Q: A lone tryptophan sits in a loop at this site on methionine adenosyltransferase from the spotted fever group. How does the nanobody meet it?

The target, possibly one domain of the enzyme: MVFGYACNETDSFMPAPIYYAHLLMTRQVYLRKQNILSWLRPDAQSQVTLRYENNKPIAIDTVVLSTQHHPAIQQKDLIEAVMEEIIKQALPSNLLHKDTKYLINPTGRFL

The starting nanobody: QVQLVESGGGLVQPGGSLRLSCAASGFNFKVSSLNWVRQPPGKGLEWVSGITGVEGNEVYADSVEGRFTIIRDNDKKMVYLQMTSLKTEDTAVYYCAKDVAPPNGRPPGTFTHEGQGTQVTVSS

Here is the predicted structure of the unmutated complex.
Amino acid sequence: MVFGYACNETDSFMPAPIYYAHLLMTRQVYLRKQNILSWLRPDAQSQVTLRYENNKPIAIDTVVLSTQHHPAIQQKDLIEAVMEEIIKQALPSNLLHKDTKYLINPTGRFL
Amino acid sequence: QVQLVESGGGLVQPGGSLRLSCAASGFNFKVSSLNWVRQPPGKGLEWVSGITGVEGNEVYADSVEGRFTIIRDNDKKMVYLQMTSLKTEDTAVYYCAKDVAPPNGRPPGTFTHEGQGTQVTVSS
């Protein structure tokens, strides 16, 4: 769901879904440029879908993150690292519910 | 939760050798970069060496290159620092760290460490 009150939803004055997608990409860039996760490559994109009540975000419904990577990392390890080091670190934990859907490189390898 | 536990420090004479160990848990070790940082007496943290996940590329500070070797063991979730030709200026508390800026030109940011470190003293 895209925005109605960007200035009311976040400090950045962006609609909340776009803001959270931006946080994911900023975290990806940080981990890559700092060589913390050295197998990350520059091409990445993300989408965040929110659930709203009373014009306020109450949960993240879906997180999609696709990231280019070194061929040597196995997909199982990539998915775990993206979940633990990017998504859980960049997004507010009170919006990540047990029902939140995560799609990480859903079409497979991204070289 | 991330845990990094350092050991292997001690008192050695100049020219001596010592091997530090770091036991890691609470994260995907084999895909993460691991680093050694140190804090000399009365000074701030300085980066010593790093090793990348997956590819295993090693990088060293100029002051230790050729004398120190970083080694990772993914099966045991251990990282080691083999130190040789030790000098009095190597005296410091040594820390193992996960989220440390690499030496590729980024200004010193936060060097974060998780453990209490291990003391290395190089003295006659």

A: Every structure and outcome here is a model's prediction, and none is measured. Numbering is sequential along each chain, not by an antibody scheme.

That tryptophan, target Trp39, lies against binder Val31 and Val54. Binder Ser33, Thr52 and Gly53 follow the same target loop, while binder Lys30 and Lys98 form salt bridges with the target's helical Asp77 and Glu85. Each round alters the reference, meaning the best design so far.

Q: What does the change K98R do?

A: Predicted affinity is about the same, so Lys98 stays. Arginine keeps the positive charge and the salt bridge to target Glu85. Elsewhere, binder Asp99 gains a hydrogen bond to target Tyr30, and binder Asn28 loses its bond to target Asp77.

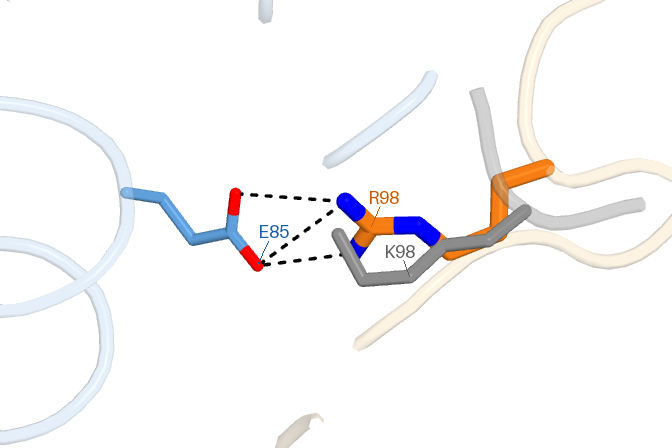
K98R beside target Glu85, with the old side chain gray, the new one orange and target residues blue. Dashes in these pictures mark polar contacts in a single prediction; some don't hold up in repeat predictions, and the text doesn't count them.

Q: What about S33I with P102T?

A: Predicted affinity is far lower. In the reference, binder Ser33 hydrogen-bonds to the backbone of target Asn35 and Ile36, and binder Pro102 rests on target Gln34 and Asn35. The variant cannot be placed reliably. Losing the serine hydroxyl may matter, but the changes are not separated.

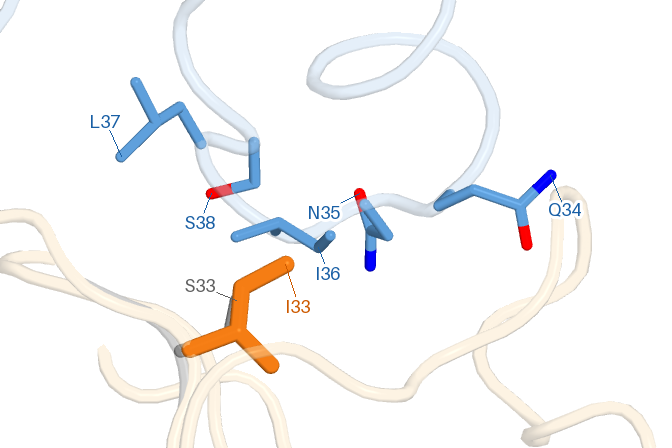
S33I laid onto the reference pose, with target Gln34 through Ser38.

Q: And T52A, G53S and V54A together?

A: This is expected to be a much weaker binder. Binder Thr52 and Gly53 normally meet target Ser38, while Val54 nestles against target Trp39, Ala72 and Ile73. No dependable arrangement emerges, perhaps because the alanines offer less surface or the serine crowds the loop.

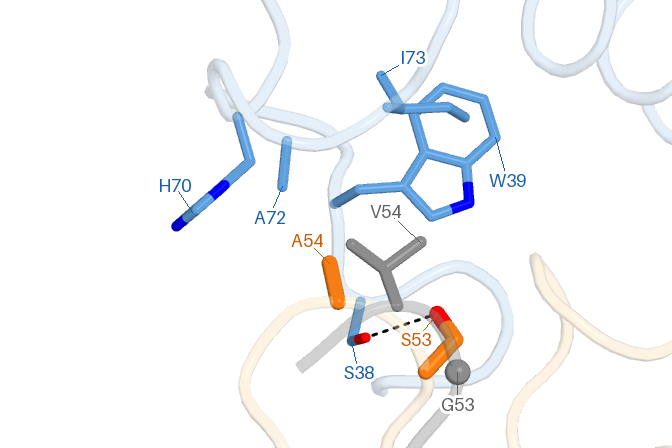
V54A and G53S near target Ser38, Trp39, Ala72 and Ile73.

Q: How do V31F and S33M fare?

A: They give far lower predicted affinity. Binder Val31 fits among target Trp39, Ile73 and Asp77, and Ser33 lies against target Ile36. Larger side chains may not fit there, though the variant's position is too uncertain to show it.

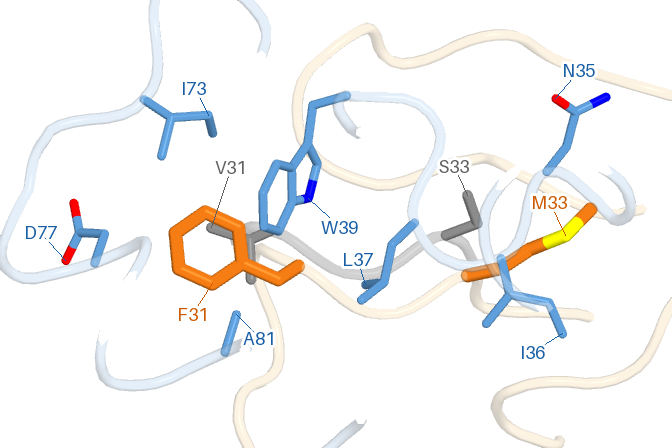
V31F and S33M with target Asn35, Ile36, Trp39, Ile73 and Asp77.

Q: What comes of E55S with K98N?

A: A much weaker binder is expected. Binder Glu55 hydrogen-bonds to target His70, and Lys98 pairs with target Glu85. Shorter, neutral residues plausibly give up these links, but there is no trustworthy structure to check.

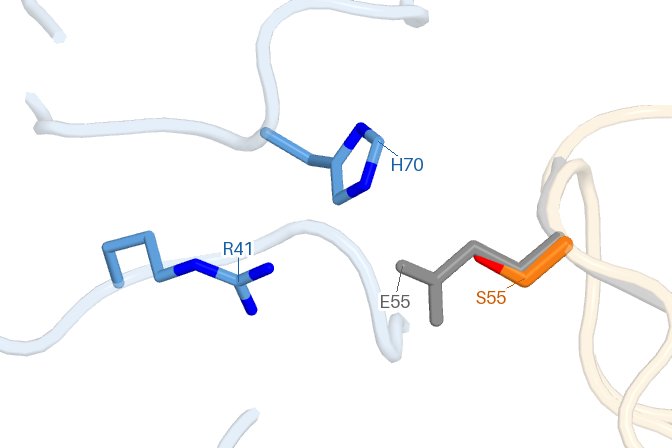
E55S overlaid on the reference pose, near target Arg41 and His70.

Q: And K30N alone?

A: Predicted affinity is essentially unchanged, and Lys30 is kept. The salt bridge to target Asp77 disappears, and binder Asn30 finds no lasting partner. This design apparently manages without that pairing.

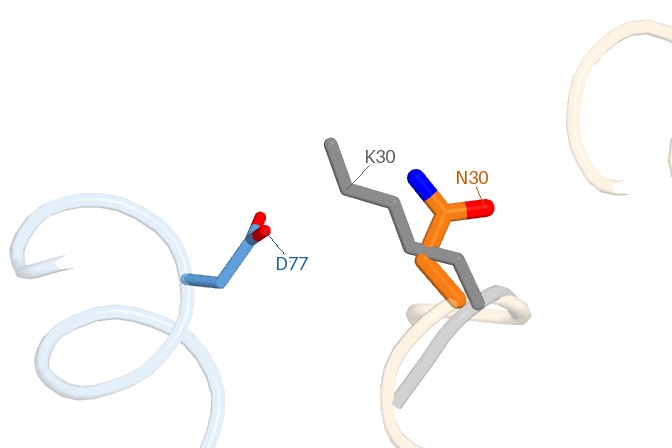
K30N beside target Asp77.

Q: What does R106E do?

A: It leaves predicted affinity about level and is not adopted. Binder Arg106 has no regular contact, and Glu106 only grazes target Gln34, which may be why reversing the charge matters so little.

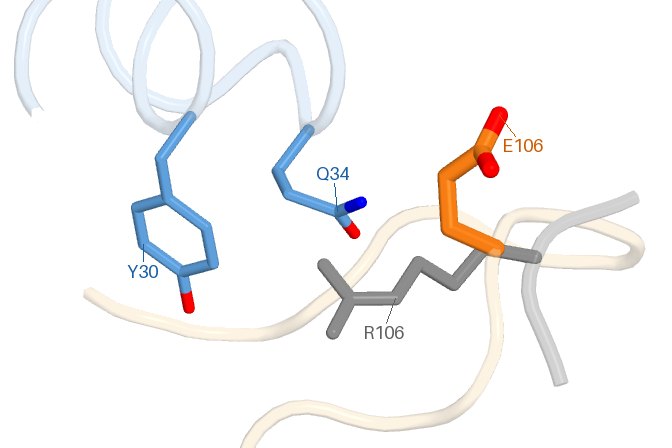
R106E with target Tyr30 and Gln34.

Q: How about N28Y with E55D?

A: Predicted affinity is much lower. Binder Asn28 hydrogen-bonds to target Asp77 and Glu80, and Glu55 reaches target His70. A bulky ring and a shorter acid could each disturb such bonds, but the variant has no clear placement.

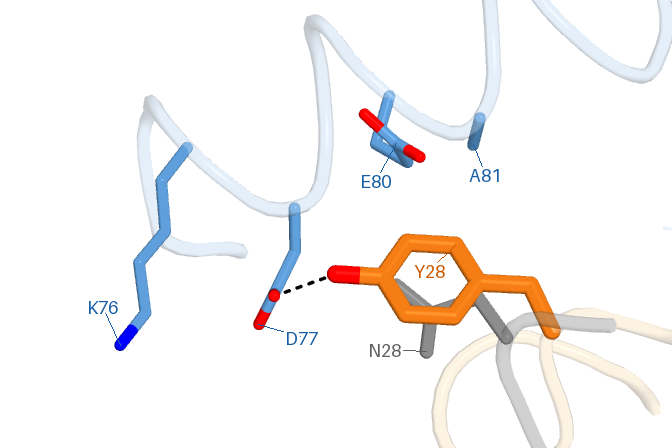
N28Y near target Lys76, Asp77, Glu80 and Ala81.

Q: What happens with V100I?

A: The variant is expected to be an equally strong binder, or nearly so, and the reference stands. Binder Val100 just brushes target Gln34 and Ile36, and isoleucine brushes only Gln34. The extra carbon seems to find little to cover.

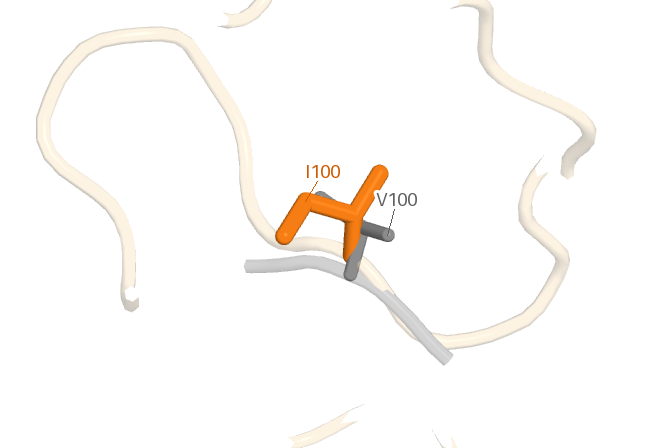
V100I, with no target residue near enough to draw.

Q: And S32Y?

A: Predicted affinity is higher, making this the new reference. Binder Ser32 hardly reaches target Ile36 and Leu37, whereas tyrosine lies against target Leu37 and Glu85 and hydrogen-bonds to Glu85. The ring probably fills unused space while its hydroxyl meets the acid, although binder Val31 loses its packing against target Trp39.

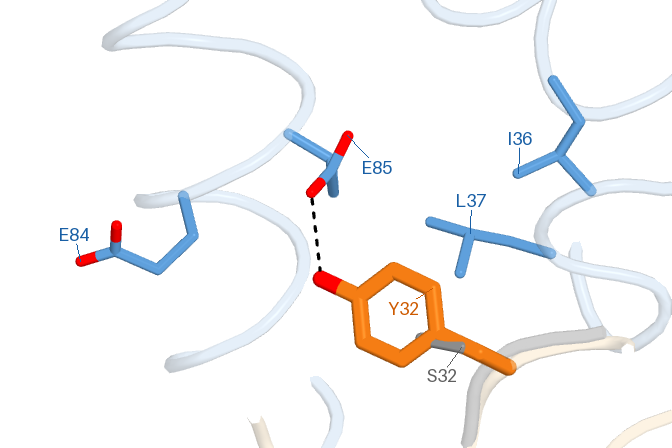
S32Y with target Ile36, Leu37, Glu84 and Glu85.

Q: From there, what do Y32F, V54W and R106Y do?

A: They make predicted affinity far lower. Binder Phe32 still packs but cannot hydrogen-bond to target Glu85. Binder Trp54 leaves target Trp39, bonds to the backbone of Ala72 and extends to Gln74 and Asp77, while binder Tyr106 skims target Tyr30. The binder also loses its Lys98 salt bridge and Val31's contact with target Ile73. This round alone cannot apportion the loss.

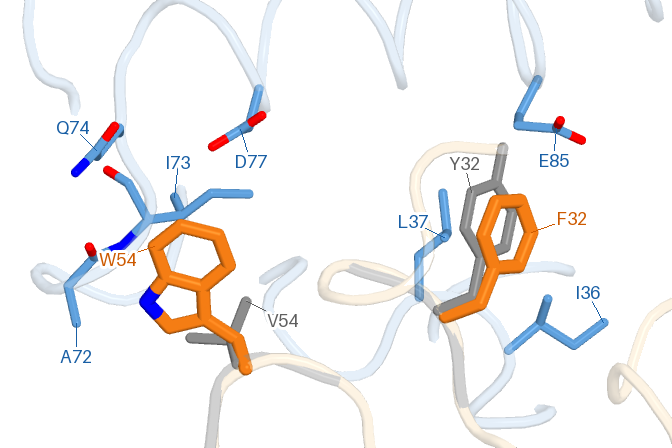
V54W and Y32F with target Leu37, Ala72, Gln74, Asp77 and Glu85.

Q: What about S33T with V100S?

A: This is expected to be a stronger binder, and both changes carry forward. Binder Thr33 preserves the hydrogen bonds to the backbone of target Asn35 and Ile36, while binder Ser100 makes no stable contact. Binder Asp99 takes over the packing on target Ile36, and Val31 parts from target Ile73. These contacts do not clearly explain the gain.

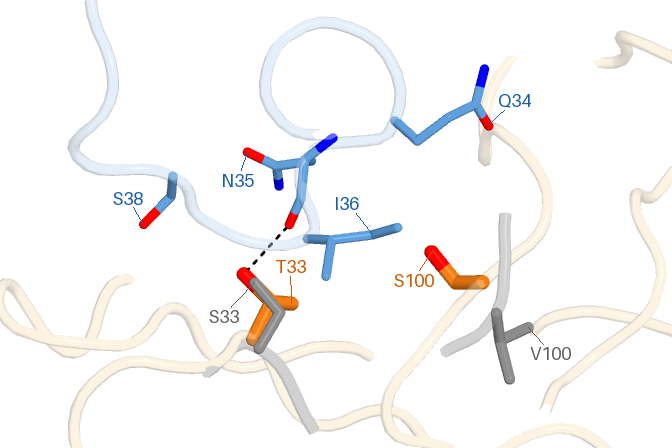
S33T and V100S near target Gln34, Asn35, Ile36 and Ser38.

Q: How does V54F compare?

A: Its predicted affinity is lower. Phenylalanine touches target Trp39, Ala72 and Ile73 just as valine does, so the added bulk finds no new partner and may fit less comfortably.

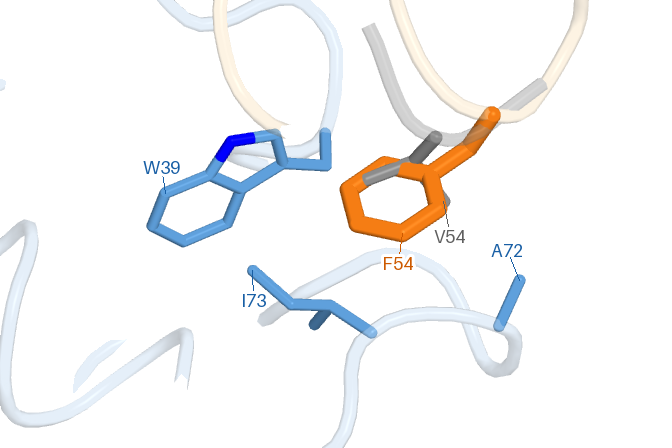
V54F against target Trp39, Ala72 and Ile73.

Q: What does K30N do on this reference?

A: Here a weaker binder is expected. The bridge to target Asp77 goes again, while binder Val31, Thr33 and Gly109 gain contacts with target Trp39, Ile36 and Gln34, respectively. The bridge's worth seems to depend on the surrounding design.

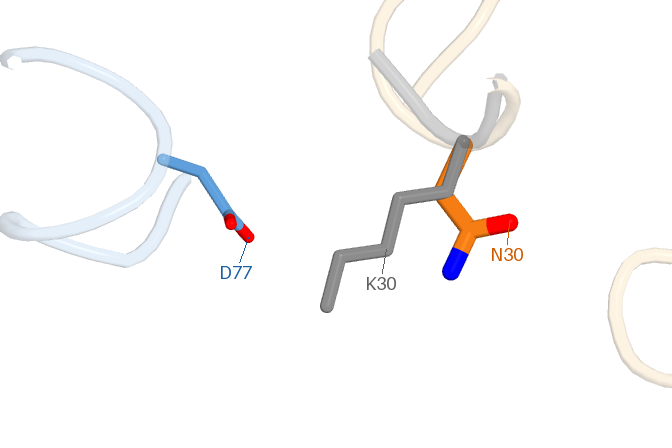
K30N and target Asp77.

Q: And V54W by itself?

A: Predicted affinity is far lower. Tryptophan keeps valine's partners and adds target Asp77, so touching more is no guarantee of fitting better. Alongside V54F, this suggests a size limit, which could also account for the earlier loss involving V54W.

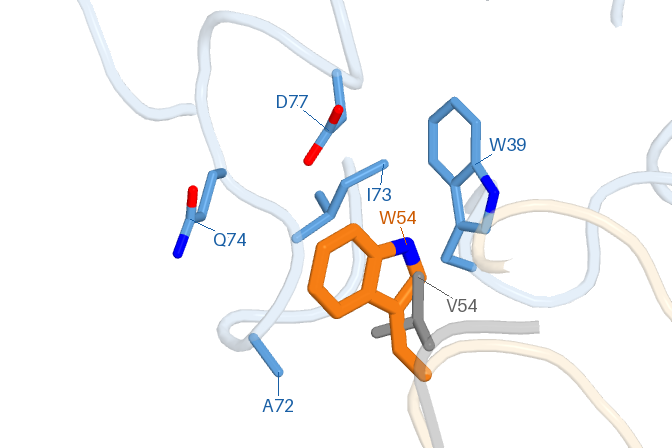
V54W with target Trp39, Ala72, Ile73, Gln74 and Asp77.

Q: What follows from V31I and T33I?

A: The pair is expected to make a weaker binder. Binder Ile31 adds packing on target Trp39. Binder Ile33 keeps the backbone pairing with target Ile36 but, lacking a hydroxyl, loses the bond to Asn35. Hydrogen bonds from binder Asn28 to target Glu80 and binder Glu55 to target His70 also vanish. The added packing apparently does not repay these polar losses.

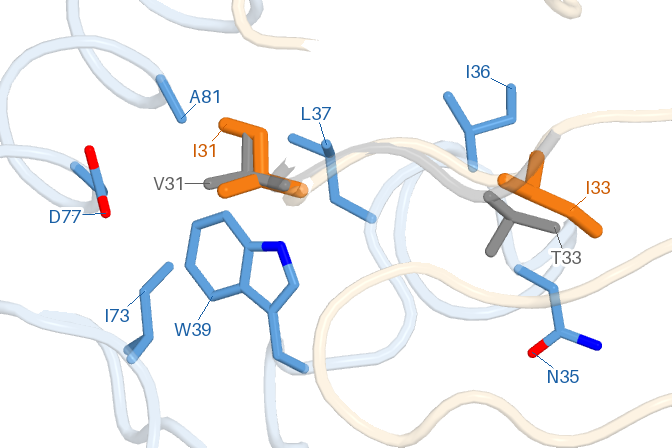
V31I and T33I with target Asn35, Ile36, Trp39 and Asp77.

Q: How about Y32I with T52W?

A: Predicted affinity is much lower. Binder Ile32 still touches target Glu85 but loses the hydrogen bond and the contact with Leu37. Binder Trp52 remains on target Ser38, yet the nanobody shifts and its Glu55 no longer bonds to target His70. Either change could be responsible.

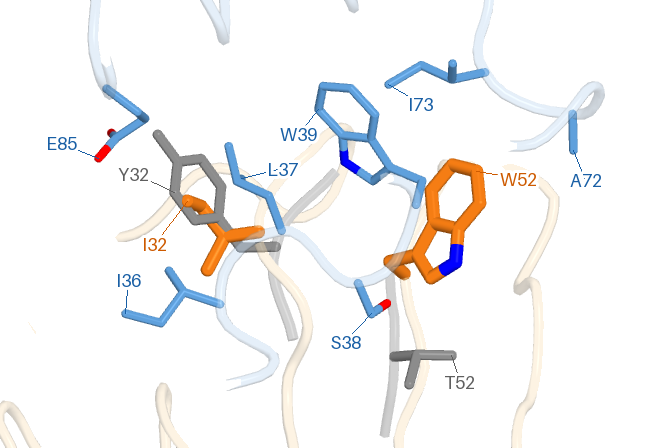
Y32I and T52W with target Leu37, Ser38, Trp39 and Glu85.

Q: And G53A, A101P and P102M?

A: Predicted affinity is higher, and all three are kept. Binder Ala53 retains the backbone bond to target Ser38. Binder positions 101 and 102 have no persistent contact in the reference, but now Pro101 rests on target Gln34, and Met102 pairs backbones with Gln34 and lies against target Asn35. Proline may steady the binder loop, though no change is isolated.

Elsewhere, binder Thr33 replaces Asp99 against target Ile36, Val54 trades target Ala72 for His70, and Asp99 approaches the like-charged target Glu85.

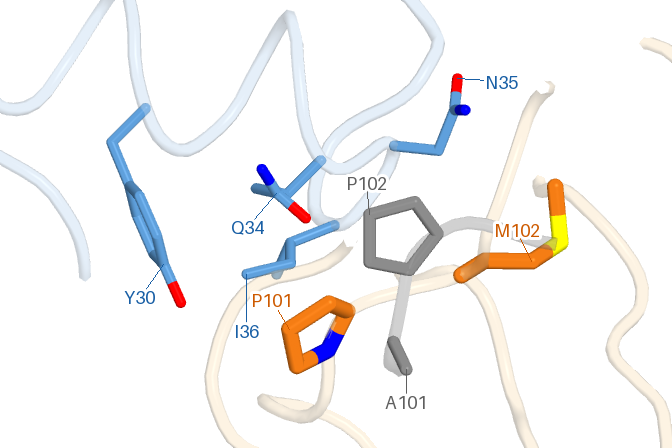
A101P and P102M with target Tyr30, Gln34, Asn35 and Ile36.

Q: Which design is best overall?

A: The one carrying S32Y, S33T, G53A, V100S, A101P and P102M. It is expected to be a far stronger binder than the start, and its interface is modelled with confidence.

Its sequence: QVQLVESGGGLVQPGGSLRLSCAASGFNFKVYTLNWVRQPPGKGLEWVSGITAVEGNEVYADSVEGRFTIIRDNDKKMVYLQMTSLKTEDTAVYYCAKDSPMPNGRPPGTFTHEGQGTQVTVSS

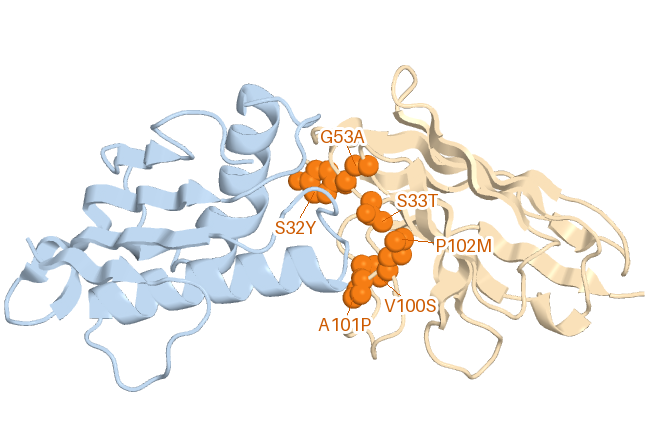
The whole complex, with the target pale blue, the binder pale orange and side chains that differ from the start as orange spheres.

Q: What does this target want from a binder?

A: Along the target's acidic helix, the predictions favor polar and positive partners: binder Asn28 for Asp77 and Glu80, Lys30 for Asp77, and lysine or arginine at 98 for Glu85. Tyrosine at binder position 32, offering both a ring and a hydroxyl, is the only gain traced to a single change.

Along the target loop leading to Trp39, they favor backbone hydrogen bonds and compact binder residues: valine at 31, a small hydroxyl side chain at 33, threonine at 52 and alanine or glycine at 53. Binder Val54 and Glu55 suit the patch around target Trp39 and His70, and Pro101 with Met102 appears to suit target Gln34 and Asn35. Much of this rests on grouped changes.

The clearest thing to avoid is an aromatic ring at binder position 54. Combinations that strip the hydroxyl from 32 or 33, or shorten Glu55, also have lower predicted affinity.